Interviewer: The target is the DUF3606 domain-containing protein from Sphingobium herbicidovorans: MASLNFRPTDENRAPPIPRDIKHVSLTSDLEVQYWSQRLQTSRRQLEEAVDRVGHNVKAVADYLDRNR

The starting nanobody, numbered sequentially along its chain, is: QVQLVESGGGLVQAGDSLTLSCAASGRTDYTQYMGWFRQHPGKEREFVASIDLVLDKLYYADSVKGRFTISRDDVKNMVYLQMNSLKPEDTAVYYCAALVGLRSPLRVESYNYWGQGTQVTVSS

Structure prediction before any mutation:
């Protein structure tokens, strides 16, 4: 399969915005990077939050606020 | 590309209320925050209020807390600023702004897209 030539940028700091911004999905490294930055927390804290309160972003954020 | 159009400005008396509206169009599905800023004559734009469109979290400048309320209508792509108990010090051009990114919603320099502004004048 042919690939397009692609030039990397000098700054690749912000992860792409997920298609579903209402649910915290952690299945890829990019999703983990995005949600870690958006909610200002770690992968460990995100995984704990999702385990305890599910994937709804407001529920995750509320859990994180209670346990900071 | 997001286009923003403010409306609802005008001349009112101290103590009056006024509601500003901001209509958003274009590629609004990437927008993380929307906010209101104002510019007093001869001064730089300052933060008034913003809303996190993902978490529904609200932010207000200290000078407007308890008097101003930011809200949204997601179906209509509208953001509103309800301004109660207006003071002469609230006289300014009010701007709607949209933020696409992971930057602070409280800072002018974080916002990518801006409306043309609407004048609010509060007489004593």
């Amino acid at each position: 399969m042919a690939s397009l030539n692609f030039r990397p940028t000098d700054e690749n700091r912000a992860p792409p915005i997920p298609r579903d911004i209402k649910h915290v999905s952690l299945t890829s490294d990019l999703e983990v990077q995005y949600w870690s930055q958006r909610l200002q927390t770690s992968r460990r804290q995100l995984e704990e939050a999702v385990d305890r309160v599910g994937h709804n972003v407001k529920a995750v954020a509320d859990y994180l606020d209670r346990n900071r | 590309q997001v286009q923003l159009v403010e409306s609802g400005g005008g001349l009112v008396q101290a103590g009056d209320s006024l509601t500003l509206s901001c209509a958003a169009s274009g590629r609004t599905d990437y927008t993380q925050y929307m906010g209101w800023f104002r510019q007093h004559p001869g001064k730089e734009r300052e933060f008034v209020a913003s809303i996190d469109l993902v978490l529904d979290k609200l932010y207000y400048a200290d000078s407007v807390k308890g008097r101003f309320t930011i809200s949204r209508d997601d179906v209509k792509n509208m953001v509103y600023l309800q301004m109660n108990s207006l003071k002469p010090e609230d006289t300014a051009v009010y701007y709607c702004a949209a933020l696409v990114g992971l930057r602070s919603p409280l800072r002018v320099e974080s916002y990518n897209y801006w409306g043309q502004g609407t004048q609010v004048t509060v007489s004593s």

Designer: All structures here are modelled, so every binding effect is a prediction rather than a measurement.

Interviewer: Y30L and Q32F come together in the binder's CDR1, where Tyr30 rests against target Ile17 and Gln32 hydrogen-bonds to target Tyr34 and Arg38. Would this design outcompete the starting one, our reference?

Designer: No, plausibly it would lose. No reliable pose emerges. Phenylalanine cannot make the glutamine's hydrogen bonds, which may be the cost, though the two mutations aren't separated.

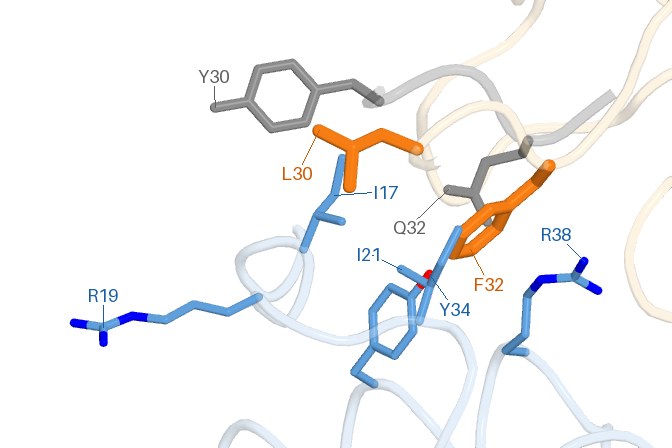
Q32F and Y30L near target Ile17, Tyr34 and Arg38, with old side chains gray, new ones orange and target residues blue. Dashes in these pictures mark polar contacts in a single prediction; a bond that most other predictions lack is treated as absent in the text.

Interviewer: In CDR3, Leu102 lies against target Pro15, Gln37 and Arg38. Is binding diminished with L102S?

Designer: Yes, predicted binding is greatly diminished, and the pose becomes uncertain. Small, polar serine probably cannot fill the space leucine occupies.

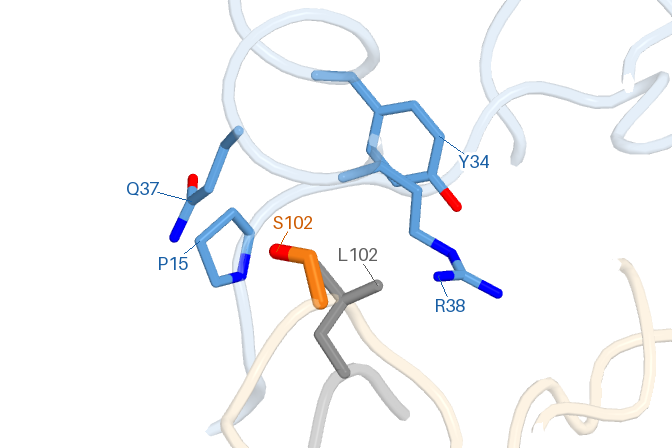
L102S with target Pro15, Tyr34, Gln37 and Arg38.

Interviewer: Arg107, also in CDR3, has no steady partner on the target. Should I expect R107E to boost binding?

Designer: No, expect essentially no change. Glutamate finds no partner either, which probably explains why reversing the charge is tolerated.

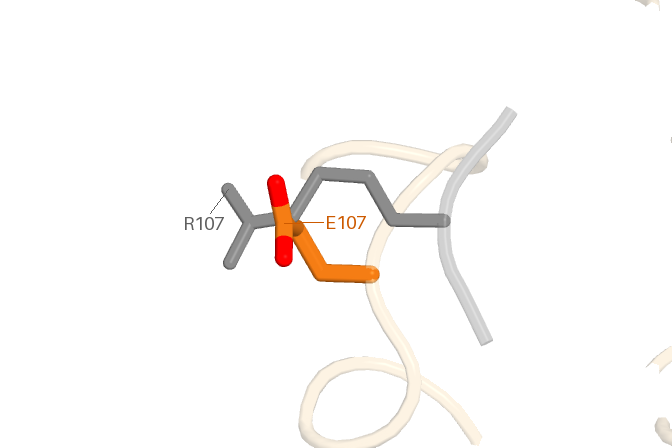
R107E, with no target residue close enough to draw.

Interviewer: D52G changes a CDR2 aspartate that forms a salt bridge with target Arg38. Would it outcompete the reference?

Designer: No, it would plausibly lose by a wide margin. The binder has no dependable placement. Glycine offers no side chain, so Arg38 presumably loses its counter-charge.

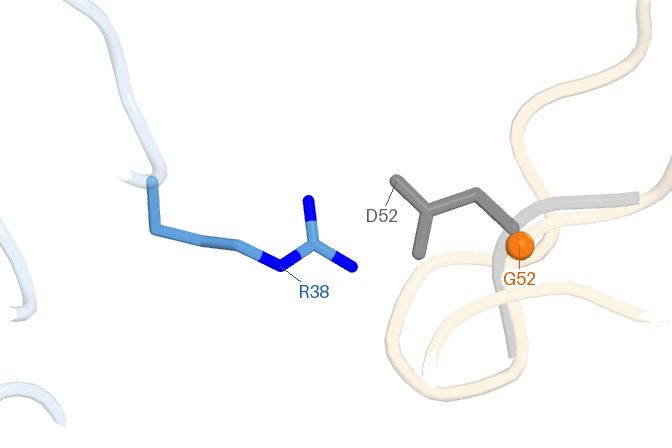
D52G laid onto the earlier design's pose, with target Arg38.

Interviewer: Tyr33 in CDR1 both hydrogen-bonds to that arginine and lies against it. Does Y33E diminish binding?

Designer: Yes, severely in the prediction, with no convincing pose. An acid might seem to suit arginine, but glutamate gives up the ring's broad surface and may repel the binder's own Asp52.

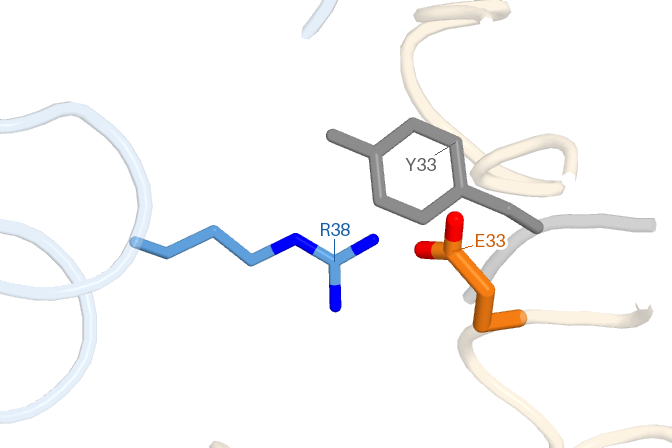
Y33E with target Arg38.

Interviewer: Now Y30L is paired with S104N. Tyr30 touches target Ile17, while Ser104 in CDR3 has no regular contact. Should I expect a boost?

Designer: Yes, a boost is likely, and this becomes the reference. Leu30 only grazes target Ile17, Pro18, Arg19 and Ile21, while Asn104 settles against target Phe6. The binder's Leu55 also reaches target Leu39, its Tyr59 meets target Leu4, and its Lys57 forms a salt bridge with target Asp65. The broader contact may help, but neither mutation can take the credit alone.

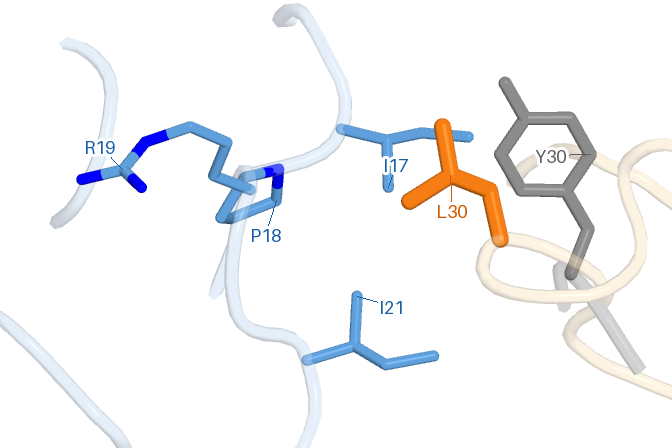
Y30L with target Ile17, Pro18, Arg19 and Ile21.

Interviewer: Q32N shortens the CDR1 side chain that hydrogen-bonds to target Tyr34 and Arg38. Would it outcompete the new reference?

Designer: Yes, plausibly it would, so it is carried forward. Asn32 keeps both hydrogen bonds and also nestles against Arg38, while Leu30 gains contact with target Arg19. The shorter amide seems to fit more snugly. That apparently outweighs losing the Lys57 salt bridge and the packing of Leu55 on target Ala61 and Leu102 on target Thr9.

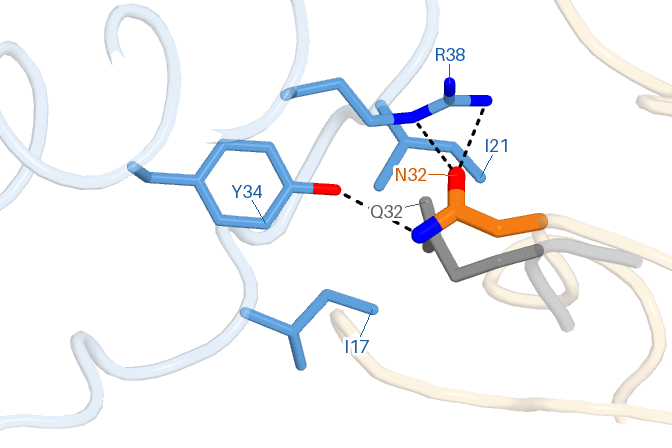
Q32N with target Ile17, Ile21, Tyr34 and Arg38.

Interviewer: Back at the binder's Asp52, the salt-bridge partner of target Arg38, is binding diminished with D52T?

Designer: Yes, it is predicted to fall sharply, and no trustworthy pose remains. Threonine is polar and similar in size, but neutral. Taken with the glycine result, that suggests the negative charge is what matters.

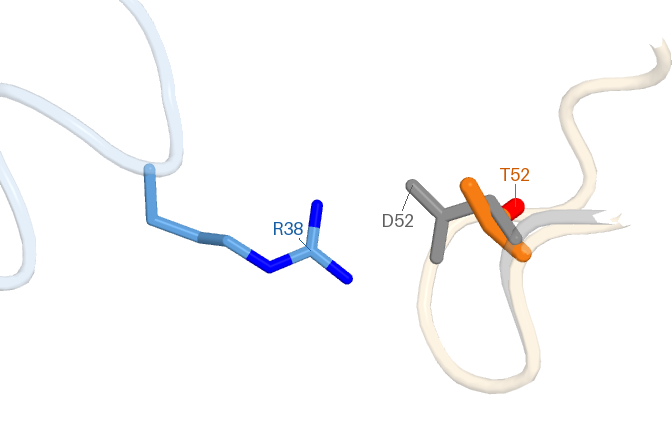
D52T laid onto the earlier design's pose, with target Arg38.

Interviewer: Val54 in CDR2 sits against target Ile21 and Val57. Should I expect V54Y to boost binding?

Designer: No, expect a steep decline. Tyr54 touches target Ile21 and Lys22 but leaves Val57. Leu55 now contacts Arg38, and Tyr33 loses its hydrogen bond to that arginine. The ring is probably too bulky and disturbs the surrounding fit.

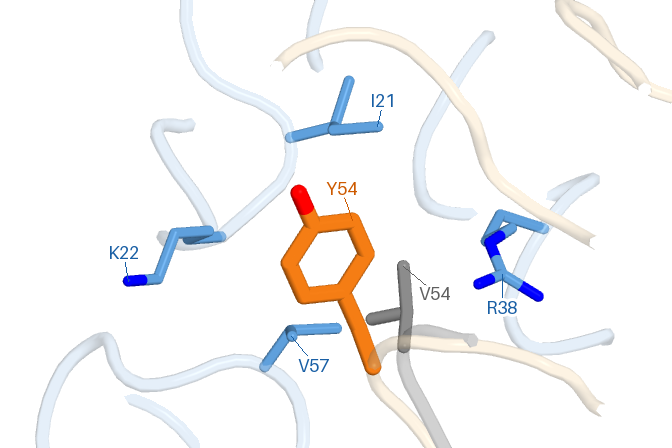
V54Y with target Ile21, Lys22, Arg38 and Val57.

Interviewer: L55R and Y59Q are both in CDR2. Leu55 leans on target Leu39, and Tyr59 just brushes target Phe6. Would this pair outcompete the reference?

Designer: No, plausibly it would fall far behind, with its pose unresolved. Arginine would bring positive charge to a hydrophobic spot near target Arg38 and Lys58. That is a reasonable suspect, although Y59Q could contribute.

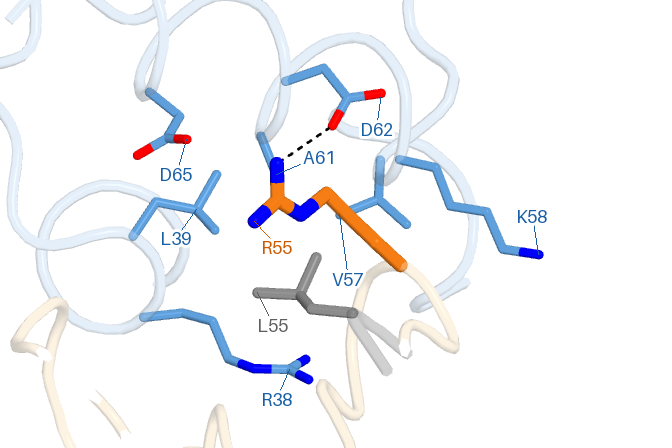
L55R with target Arg38, Leu39, Val57, Lys58 and nearby residues.

Interviewer: The binder's Leu102 now contacts target Pro15, Tyr34, Gln37 and Arg38, and its backbone hydrogen-bonds to target Thr9. Does L102W diminish binding?

Designer: Yes, heavily according to the prediction, and the docking is unreliable. Tryptophan is hydrophobic but probably too large. Since serine also fares badly, the site seems to select for size as well as chemistry.

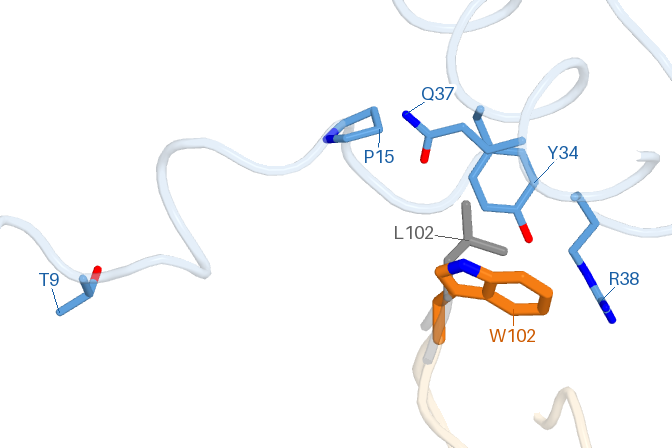
L102W with target Thr9, Pro15, Tyr34, Gln37 and Arg38.

Interviewer: Pro105 in CDR3 rests on target Phe6. Should I expect a boost from P105W?

Designer: No, expect about the same binding, so the reference stays. Trp105 makes no lasting contact, and Asn104 also lets go of Phe6. Those contacts therefore seem to contribute little.

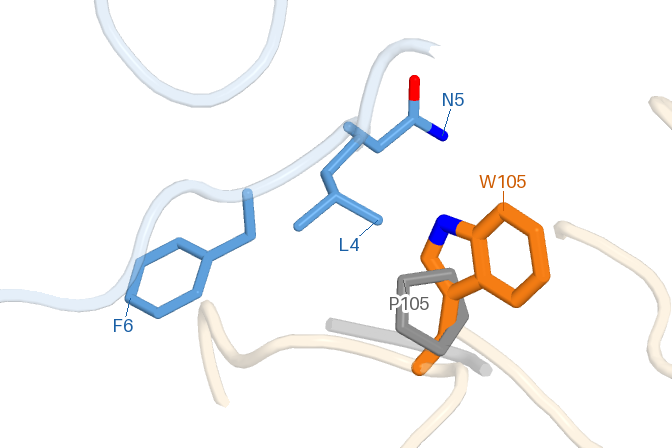
P105W with target Leu4, Asn5 and Phe6.

Interviewer: L102G removes the binder side chain that sits among target Pro15, Tyr34, Gln37 and Arg38. Would that outcompete the reference?

Designer: No, plausibly it would lose badly, and no clear pose is found. Glycine could still make the backbone hydrogen bond to Thr9, so the leucine's snug packing is probably what all three replacements lack.

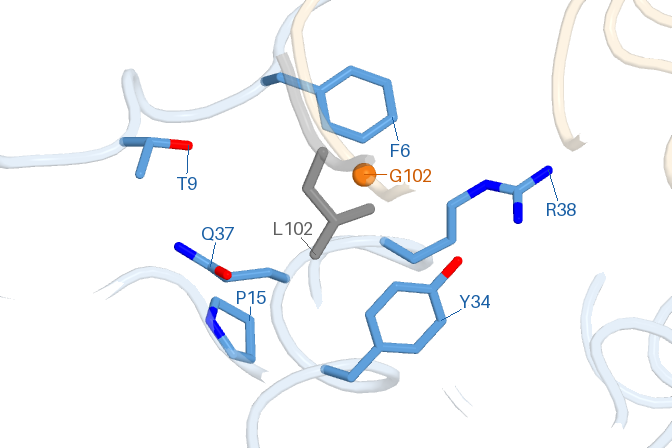
L102G with target Phe6, Thr9, Pro15, Tyr34, Gln37 and Arg38.

Interviewer: Ser110 in CDR3 makes no consistent contact with the target. Is binding diminished with S110G?

Designer: No, predicted binding is enhanced, and this becomes the reference. Gly110 makes no steady contact either, though Tyr33 regains its packing against target Arg38. Glycine might let the loop settle differently, but the contacts don't establish a cause.

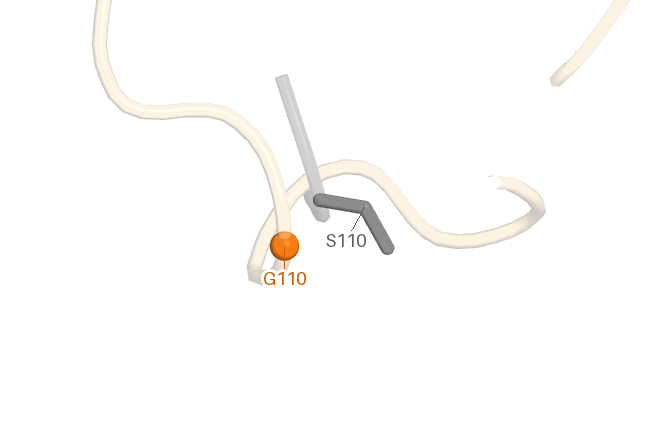
S110G, with no target residue close enough to draw.

Interviewer: Y59K comes with the reversion N104S. The binder's Tyr59 currently has no stable contact, and Asn104 touches target Phe6. Should I expect a boost?

Designer: No, expect little or no change, and the reference is kept. Neither new residue holds on to the target. Unless the two effects cancel, the Phe6 contact again looks dispensable.

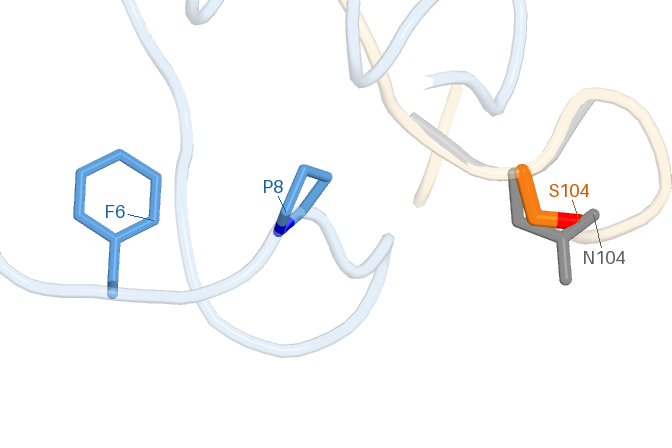
N104S with target Phe6 and Pro8.

Interviewer: Leu30 in CDR1 lies against target Ile17 and Arg19. Would L30E outcompete the reference?

Designer: No, plausibly it would lose by a long way, with no credible pose. Despite the nearby arginine, this spot seems to want a nonpolar surface, which leucine and the original tyrosine both offer to Ile17.

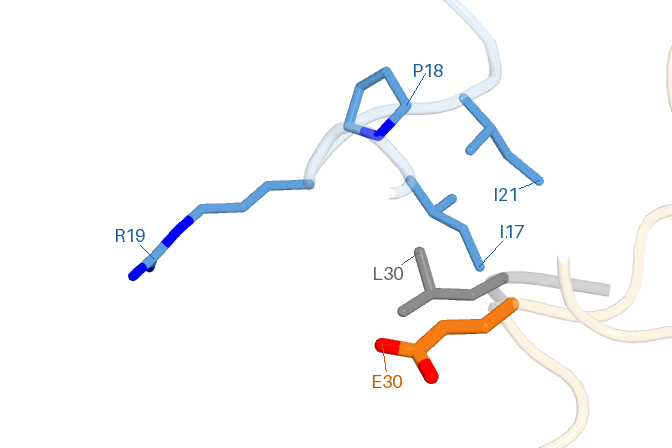
L30E with target Ile17, Pro18, Arg19 and Ile21.

Interviewer: Which design is best overall?

Designer: The one carrying Y30L, Q32N, S104N and S110G. It is predicted to bind far better than the starting nanobody, with a confidently modelled interface. Its sequence is: QVQLVESGGGLVQAGDSLTLSCAASGRTDLTNYMGWFRQHPGKEREFVASIDLVLDKLYYADSVKGRFTISRDDVKNMVYLQMNSLKPEDTAVYYCAALVGLRNPLRVEGYNYWGQGTQVTVSS

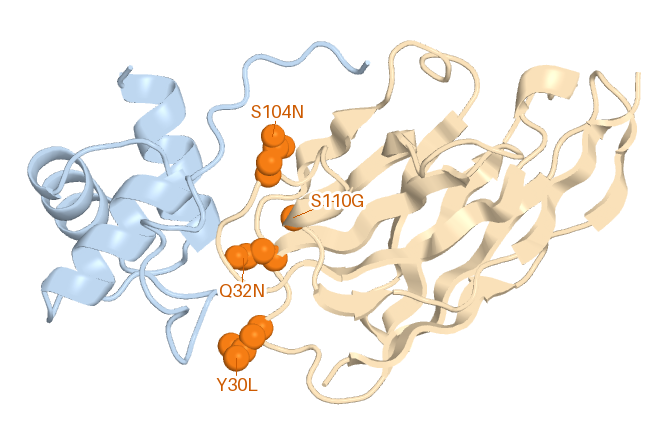
The final complex, with the target pale blue, the binder pale orange and side chains that differ from the start as orange spheres.

Interviewer: What does this target want from a binder?

Designer: The predictions favor surrounding target Arg38 with complementary side chains. The binder supplies a negative charge at Asp52, a hydrogen-bonding ring at Tyr33, and a short amide at Asn32 that also bonds to target Tyr34.

Around these, they favor modestly sized hydrophobic residues: Leu102 against target Pro15, Tyr34, Gln37 and Arg38, Val54 against Ile21 and Val57, Leu55 against Leu39 and Val57, and Leu30 against Ile17 and Arg19. The model also shows salt bridges from binder Asp56 to target Lys58 and from binder Arg103 to target Glu11, though no mutation tests them.

Away from the contacts, glycine is favored at binder position 110, while 105, 107 and probably 59 and 104 tolerate change. The predictions argue against neutralizing Asp52, shrinking or enlarging Leu102, putting a bulky ring at 54, or placing glutamate at 30 or 33 just because a target arginine is near. Less certainly, they also disfavor phenylalanine at 32 and arginine at 55.